Q: The target is a 14-3-3 domain-containing protein from Bilateria, and the binder is a nanobody.

Target sequence: MSTVDKEELVQKAKLAEQSERYDDMAQAMKSVTETGVELSNEERNLLSVAYKNVVGARRSSWRVISSIEQKTEASARKQQLAREYRERVEKELREICYEVLRFK

Starting nanobody: QLQLVESGGGLVQPGGSLRLSCAASGFTIGDNMMAWVRQPHGKGLEYIATIMEGPSPTWYSDSVKGRFTISRDNAKNTLYLQMNSLKPEDTAMYYCAKTDISGSLYLEVDYKGQGTQVTVSS

Co-folded model of the target and the binder:
Amino acid sequence: MSTVDKEELVQKAKLAEQSERYDDMAQAMKSVTETGVELSNEERNLLSVAYKNVVGARRSSWRVISSIEQKTEASARKQQLAREYRERVEKELREICYEVLRFK
Amino acid sequence: QLQLVESGGGLVQPGGSLRLSCAASGFTIGDNMMAWVRQPHGKGLEYIATIMEGPSPTWYSDSVKGRFTISRDNAKNTLYLQMNSLKPEDTAMYYCAKTDISGSLYLEVDYKGQGTQVTVSS
């Protein structure tokens, strides 16, 4: 659990940010929090950026799926599929939110 | 201009219930991440419940999960906190807050109201 391991994870997070792979960025920064070392201001910012993007993407998906669900009123089958997919995204959002609020 | 006005606090016995309200103006509550945060006397802010844009999801801290319920009424632009099975350790100033994921990580908020005092005591 050395400082070298943390530096490698932080570098992975920066690469993930530059490549817009925010799920990878969030995983890397979550791993930094698990090292037990207090986060620097830079590391806290990277964690914040990562989770803001991960949550934002799910919220954007939620809005799109919700719109499709409303517009598909003529087909009960298609509307049911949209509702199920929306509910899956809602579960993902809830789980991500729980992770964020456990980081101290 | 943004304004949040909390109400509904007061003195209540252990095991009792209170319902807090938060009237918002200057922005749309349903388009924003909203939270109830509390500050016991002489201590820092604690996020106790959040609600994201849309009908869900919500989050609750372990200290209040199962006892408190956050909700909102978009037509009235009002946020609510139903508090049941109140305990002396729930005594605090309660604030309605406009926030985001960043604020949650730093235990900070974009904007909060003046607060409403909840005191749980015999």

What is the site like?

A: It is mostly helical, mixing charged and hydrophobic residues. Every structure and binding effect here is computed, not measured. The starting nanobody, our first incumbent, has no reliable pose. Numbering runs sequentially along each chain.

Q: In trial 1, can D100Y/L105W be regarded as beneficial?

A: No, it is predicted to be detrimental. Neither design docks convincingly, so contacts cannot explain why.

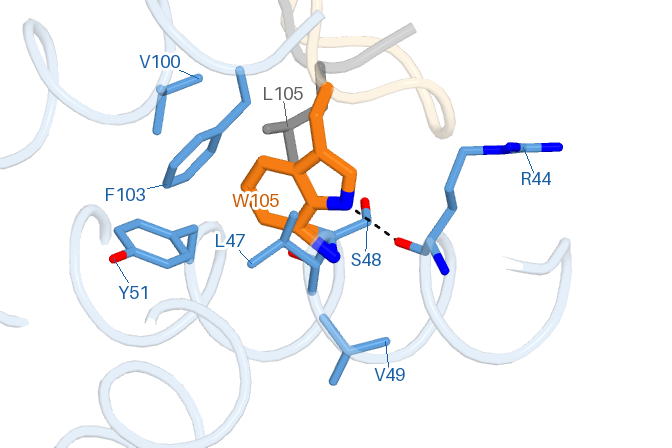
L105W is shown near target L47, Y51 and F103, with the old side chain gray, the new one orange and target residues blue. Each close-up shows one of several predicted models, with close polar atoms joined by dashes; the text goes by what most predictions agree on, which may be fewer bonds.

Q: Would E53D hurt how the binder sticks?

A: No, likely no real effect. The acidic side chain shortens, and the modelled pose stays uncertain.

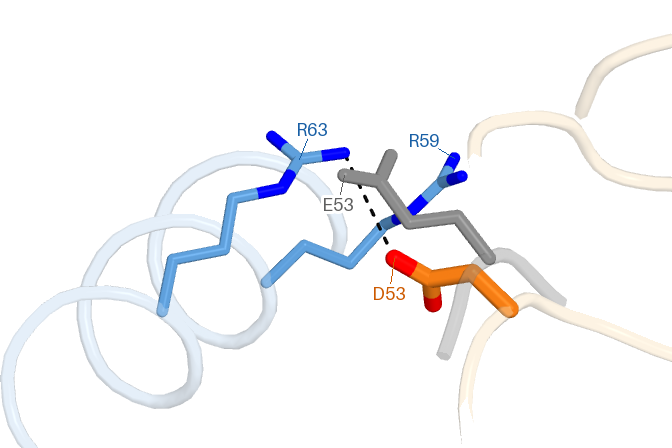
E53D is shown with target R59 and R63.

Q: Would P55V/P57T make binding worse or better?

A: Neither, by prediction, though a pose emerges. Binder V55 meets target W62 and E90, while T57 rests on target R94 and hydrogen-bonds to the E90 backbone. The pair is not kept.

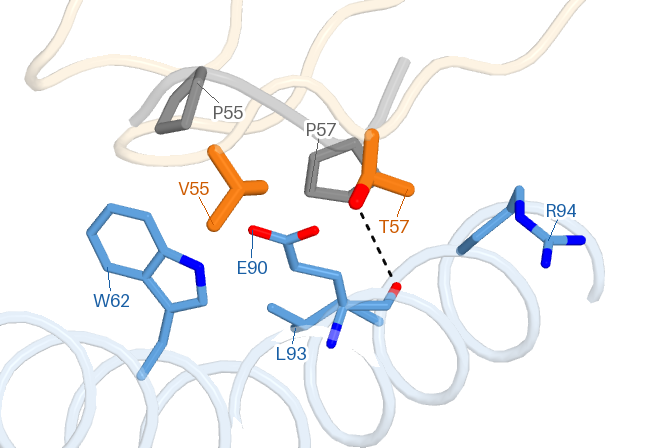
P55V/P57T is shown with target W62, E90 and R94.

Q: Is binding impaired by P55E/S56K?

A: No, the prediction is about unchanged. With or without these charges, there is no dependable pose to interpret.

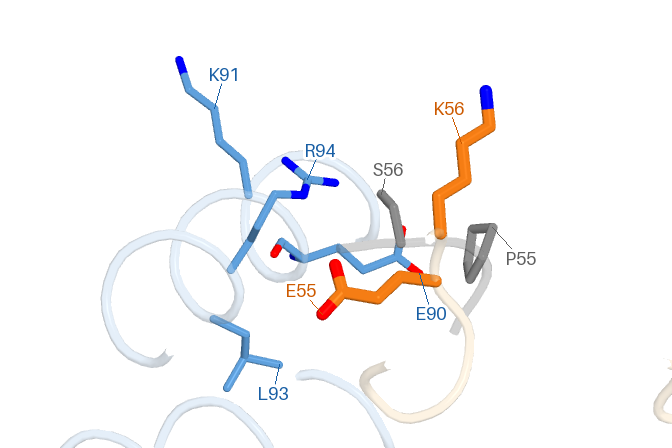
P55E/S56K is shown with target E90, K91 and R94.

Q: How does E53Y/G54I stack up against the incumbent?

A: Ahead of it in predicted binding, so it becomes the incumbent. The pose is now defined: binder Y53 lies against target V55 and R59, and I54 against target W62. Added nonpolar surface plausibly suits this patch, though neither mutation can be credited alone.

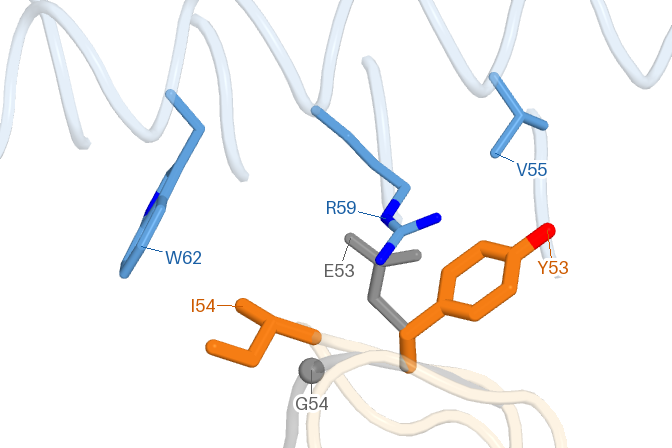
E53Y/G54I is shown with target V55, R59 and W62.

Q: Is S102D/Y106P beneficial?

A: No, it is computed to be detrimental. Binder S102 grazes target S48 and K52, and Y106 leans on target R44; after mutation, the pose becomes unreliable. Proline removes the aromatic ring and may distort the loop, but the aspartate could also contribute.

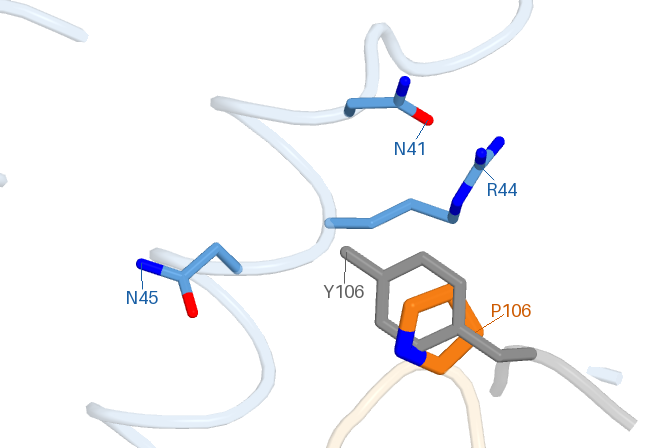
Y106P is overlaid on the incumbent's pose near target N41, R44 and N45.

Q: Would W59E hurt?

A: No, little effect is expected. Glutamate keeps the tryptophan's contact with target L101 and also reaches Y98, suggesting that the large ring is dispensable. The incumbent keeps W59.

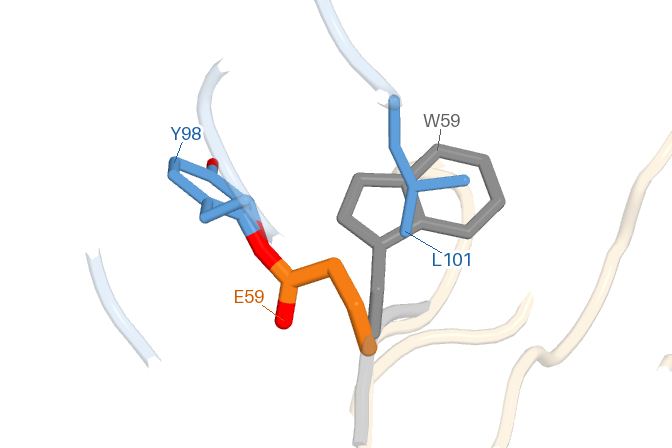
W59E is shown with target Y98 and L101.

Q: Hypothetically, would D31G/Y106W make binding worse or better?

A: Neither, as modelled, so it is not kept. Binder position 31 loses its backbone hydrogen bond to target R59. W106 retains target R44, adds L47 and hydrogen-bonds to S48, while binder S102 bonds to target K52. Gains and losses may cancel.

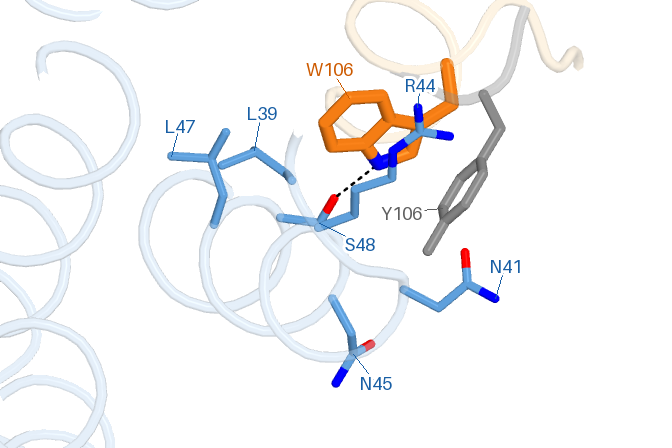
Y106W is shown with target R44, L47 and S48.

Q: Does P57V/S104L impair binding?

A: Not at all; predicted binding is enhanced, and both mutations carry forward. Binder position 57 trades target C97, Y98 and L101 for R94. Position 104 goes from brushing target K104 to resting on L101, a natural partner for leucine. Binder S102 and Y106 gain hydrogen bonds to target S48 and the R44 backbone, respectively, while binder T50 leaves target L101. Either mutation could be responsible.

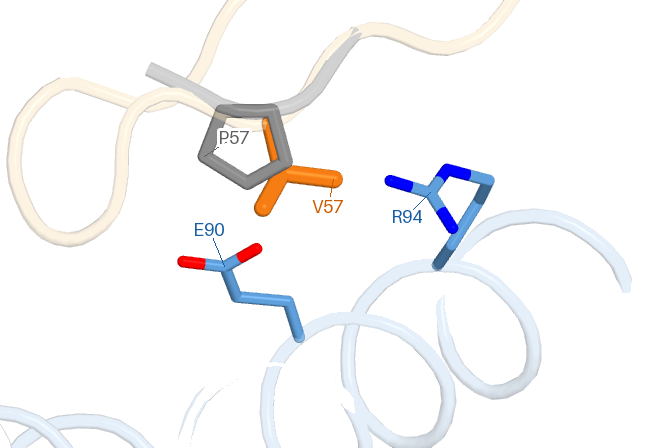
P57V is shown with target E90 and R94.

Q: How does L104Y/L105N compare with that incumbent?

A: Behind it, by prediction. The pose shifts, and binder position 104 leaves target L101 for L39 and F103. Where binder L105 nestles against target L47, V100 and F103, asparagine finds no lasting partner, and Y106 loses its bond to target R44. A polar side chain probably suits that hydrophobic patch poorly, though the tyrosine may share the blame.

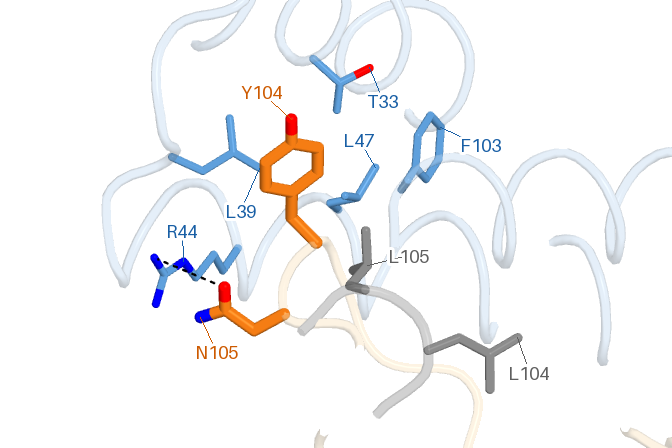
L104Y/L105N is shown with target L39, L47 and F103.

Q: Can L104G/L105F be considered beneficial?

A: No, it is predicted to be detrimental. Binder F105 keeps the leucine's partners and adds target Y51, and binder D100 gains a salt bridge to target K52. But G104 gives up target L101 and only skims K104. Lost packing or a floppier loop may outweigh the additions.

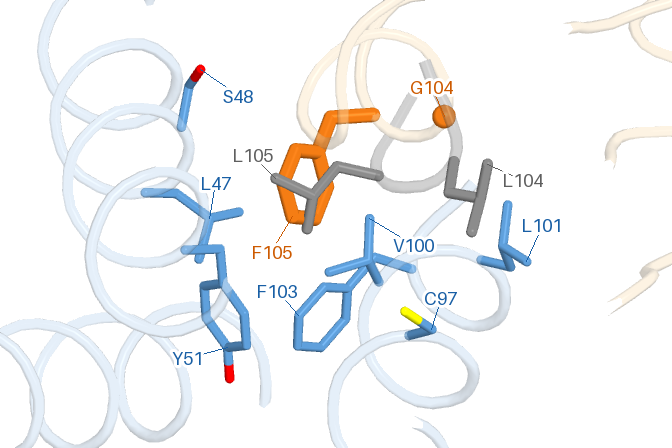
L104G/L105F is shown with target L47, Y51, L101 and F103.

Q: Would L104I/L105F hurt?

A: No, no real effect is predicted, and the incumbent stays. Binder I104 holds target L101 and adds V100. F105 adds target S48 and Y51 and a backbone hydrogen bond to R44, while binder Y106 switches its bond to target N45. This differs from the previous variant only at 104, so isoleucine outperforms glycine there, probably through hydrophobic packing.

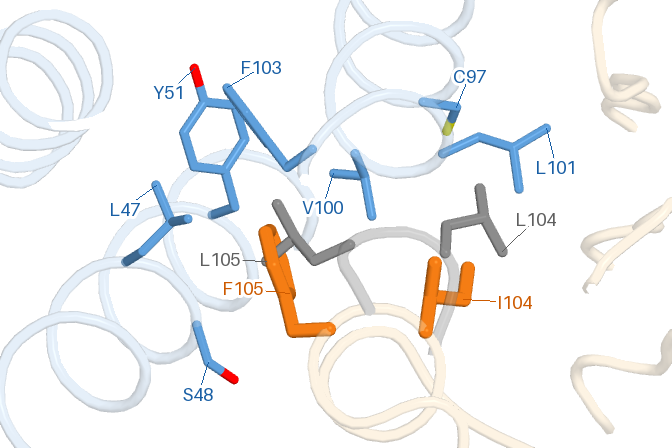
L104I/L105F is shown with target Y51, V100, L101 and F103.

Q: Would V57R/L104I make the binder worse or better?

A: Far worse, by prediction. Binder V57 and L104 sit on target R94 and L101, whereas the variant cannot be placed reliably. Since I104 is tolerated alongside F105, suspicion falls on the arginine, which target R94 might repel, but it is not tested alone.

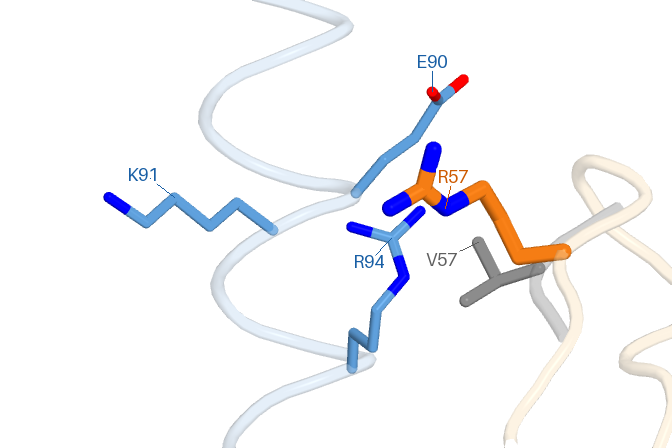
V57R is overlaid on the incumbent's pose near target E90, K91 and R94.

Q: Is binding impaired by S102N?

A: No, it is expected to be preserved. Both small polar side chains hydrogen-bond to target S48. The serine stays.

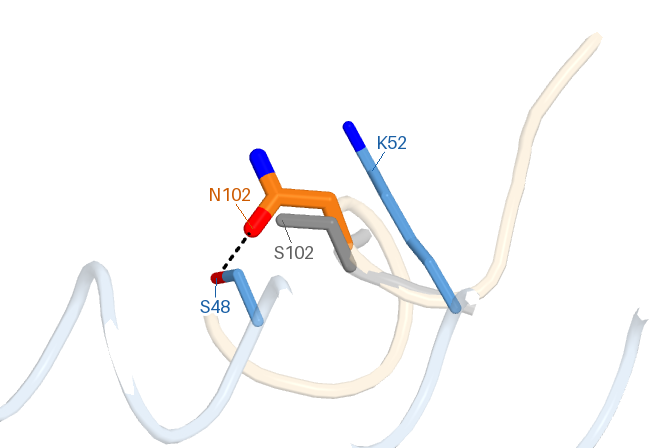
S102N is shown with target S48 and K52.

Q: How does L104N stack up?

A: Behind the incumbent in computed binding. Asparagine touches and hydrogen-bonds to target K104 but abandons L101. Binder S102 and Y106 lose their hydrogen bonds, and L105 loses target V100. The new polar contact apparently cannot replace the leucine's support of this loop.

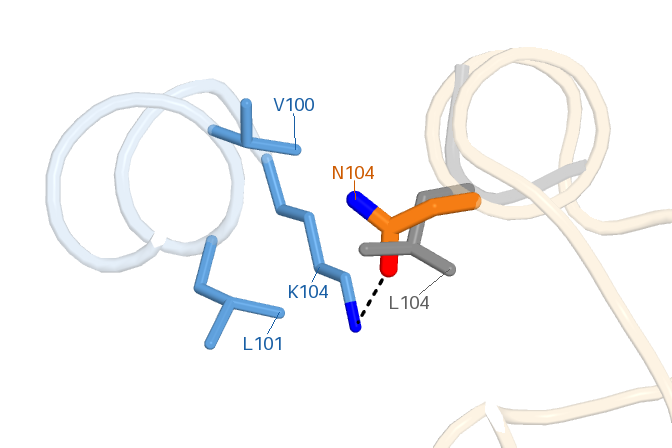
L104N is shown with target V100, L101 and K104.

Q: Is I101L beneficial?

A: No, it is predicted to be strongly detrimental. Binder I101 fits against target Y51, K52, V55 and V100; leucine keeps only the valines. The two side chains are isomers, so shape, especially isoleucine's branch near the backbone, seems to matter.

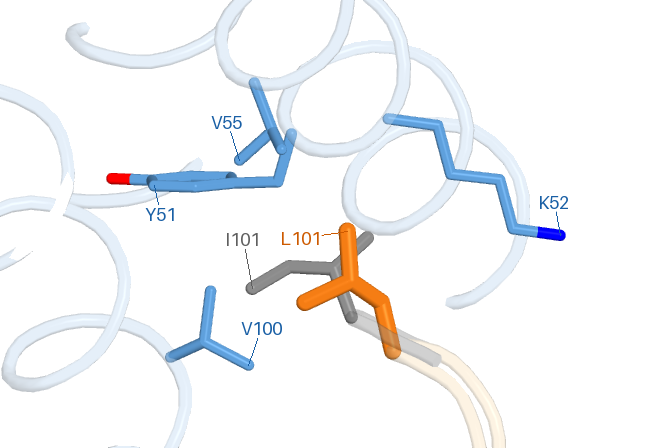
I101L is shown with target Y51, K52, V55 and V100.

Q: Would P55V hurt?

A: No, it is predicted to help greatly, and it is kept. The proline has no consistent partner, whereas valine settles against target E90, L93 and R94. The pose shifts: binder M52 gains target V100 and L101, and Y53 gains target V55. Binder W59, I101 and S102 lose target Y98, V55 and S48, respectively. Valine may fill a nonpolar niche while freeing the backbone. It brings no gain alongside P57T in the starting design, so its value seems to depend on its neighbors.

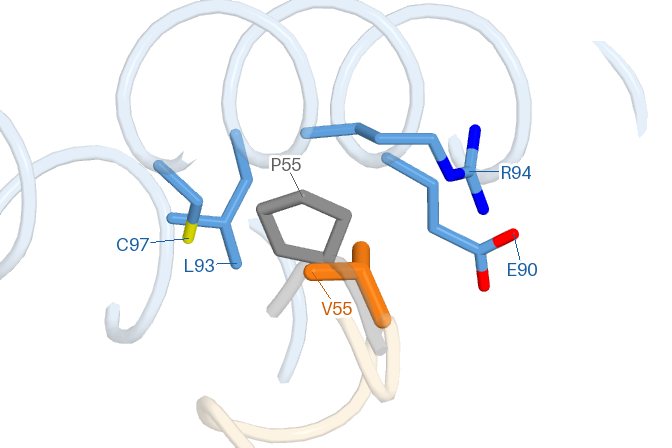
P55V is shown with target E90, L93, R94 and C97.

Q: Which design is best overall?

A: The one carrying E53Y/G54I/P55V/P57V/S104L. It is predicted to bind far better than the start, with a confidently modelled interface.

Final nanobody: QLQLVESGGGLVQPGGSLRLSCAASGFTIGDNMMAWVRQPHGKGLEYIATIMYIVSVTWYSDSVKGRFTISRDNAKNTLYLQMNSLKPEDTAMYYCAKTDISGLLYLEVDYKGQGTQVTVSS

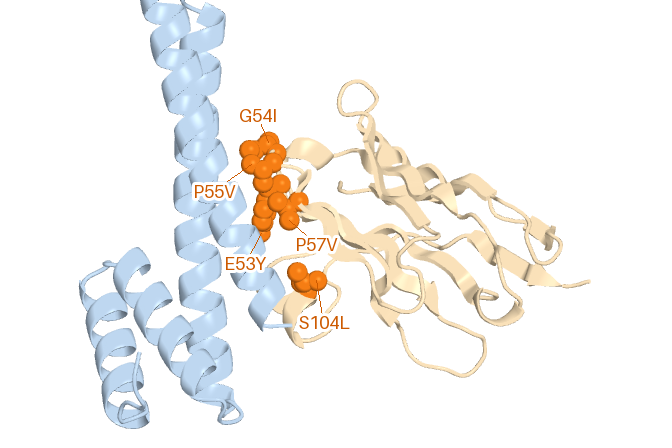
The final complex shows the target in pale blue and the binder in pale orange, with side chains that differ from the start as orange spheres.

Q: What does this target want from a binder?

A: The predictions favor two largely hydrophobic binder segments. In the first, M52, Y53, I54, V55 and V57 cover the target surface around W62, L93, R94 and C97, with an aromatic ring at 53 and branched nonpolar side chains at 54, 55 and 57. Among those mutations, only P55V has its benefit isolated.

In the second, they favor isoleucine at 101, against target Y51, K52 and V100; leucine or isoleucine at 104; and leucine or phenylalanine at 105, against target V100 and F103. Around these segments, binder D31 and D100 form salt bridges with target R63 and K52, and binder Y106 engages target R44. Binder positions 59 and 102 tolerate the single mutations tried.

The predictions disfavor leucine at 101 and glycine or asparagine at 104. Paired mutations also cast suspicion on arginine at 57, asparagine at 105 and proline at 106. Overall, they favor a close nonpolar fit over simply adding contacts.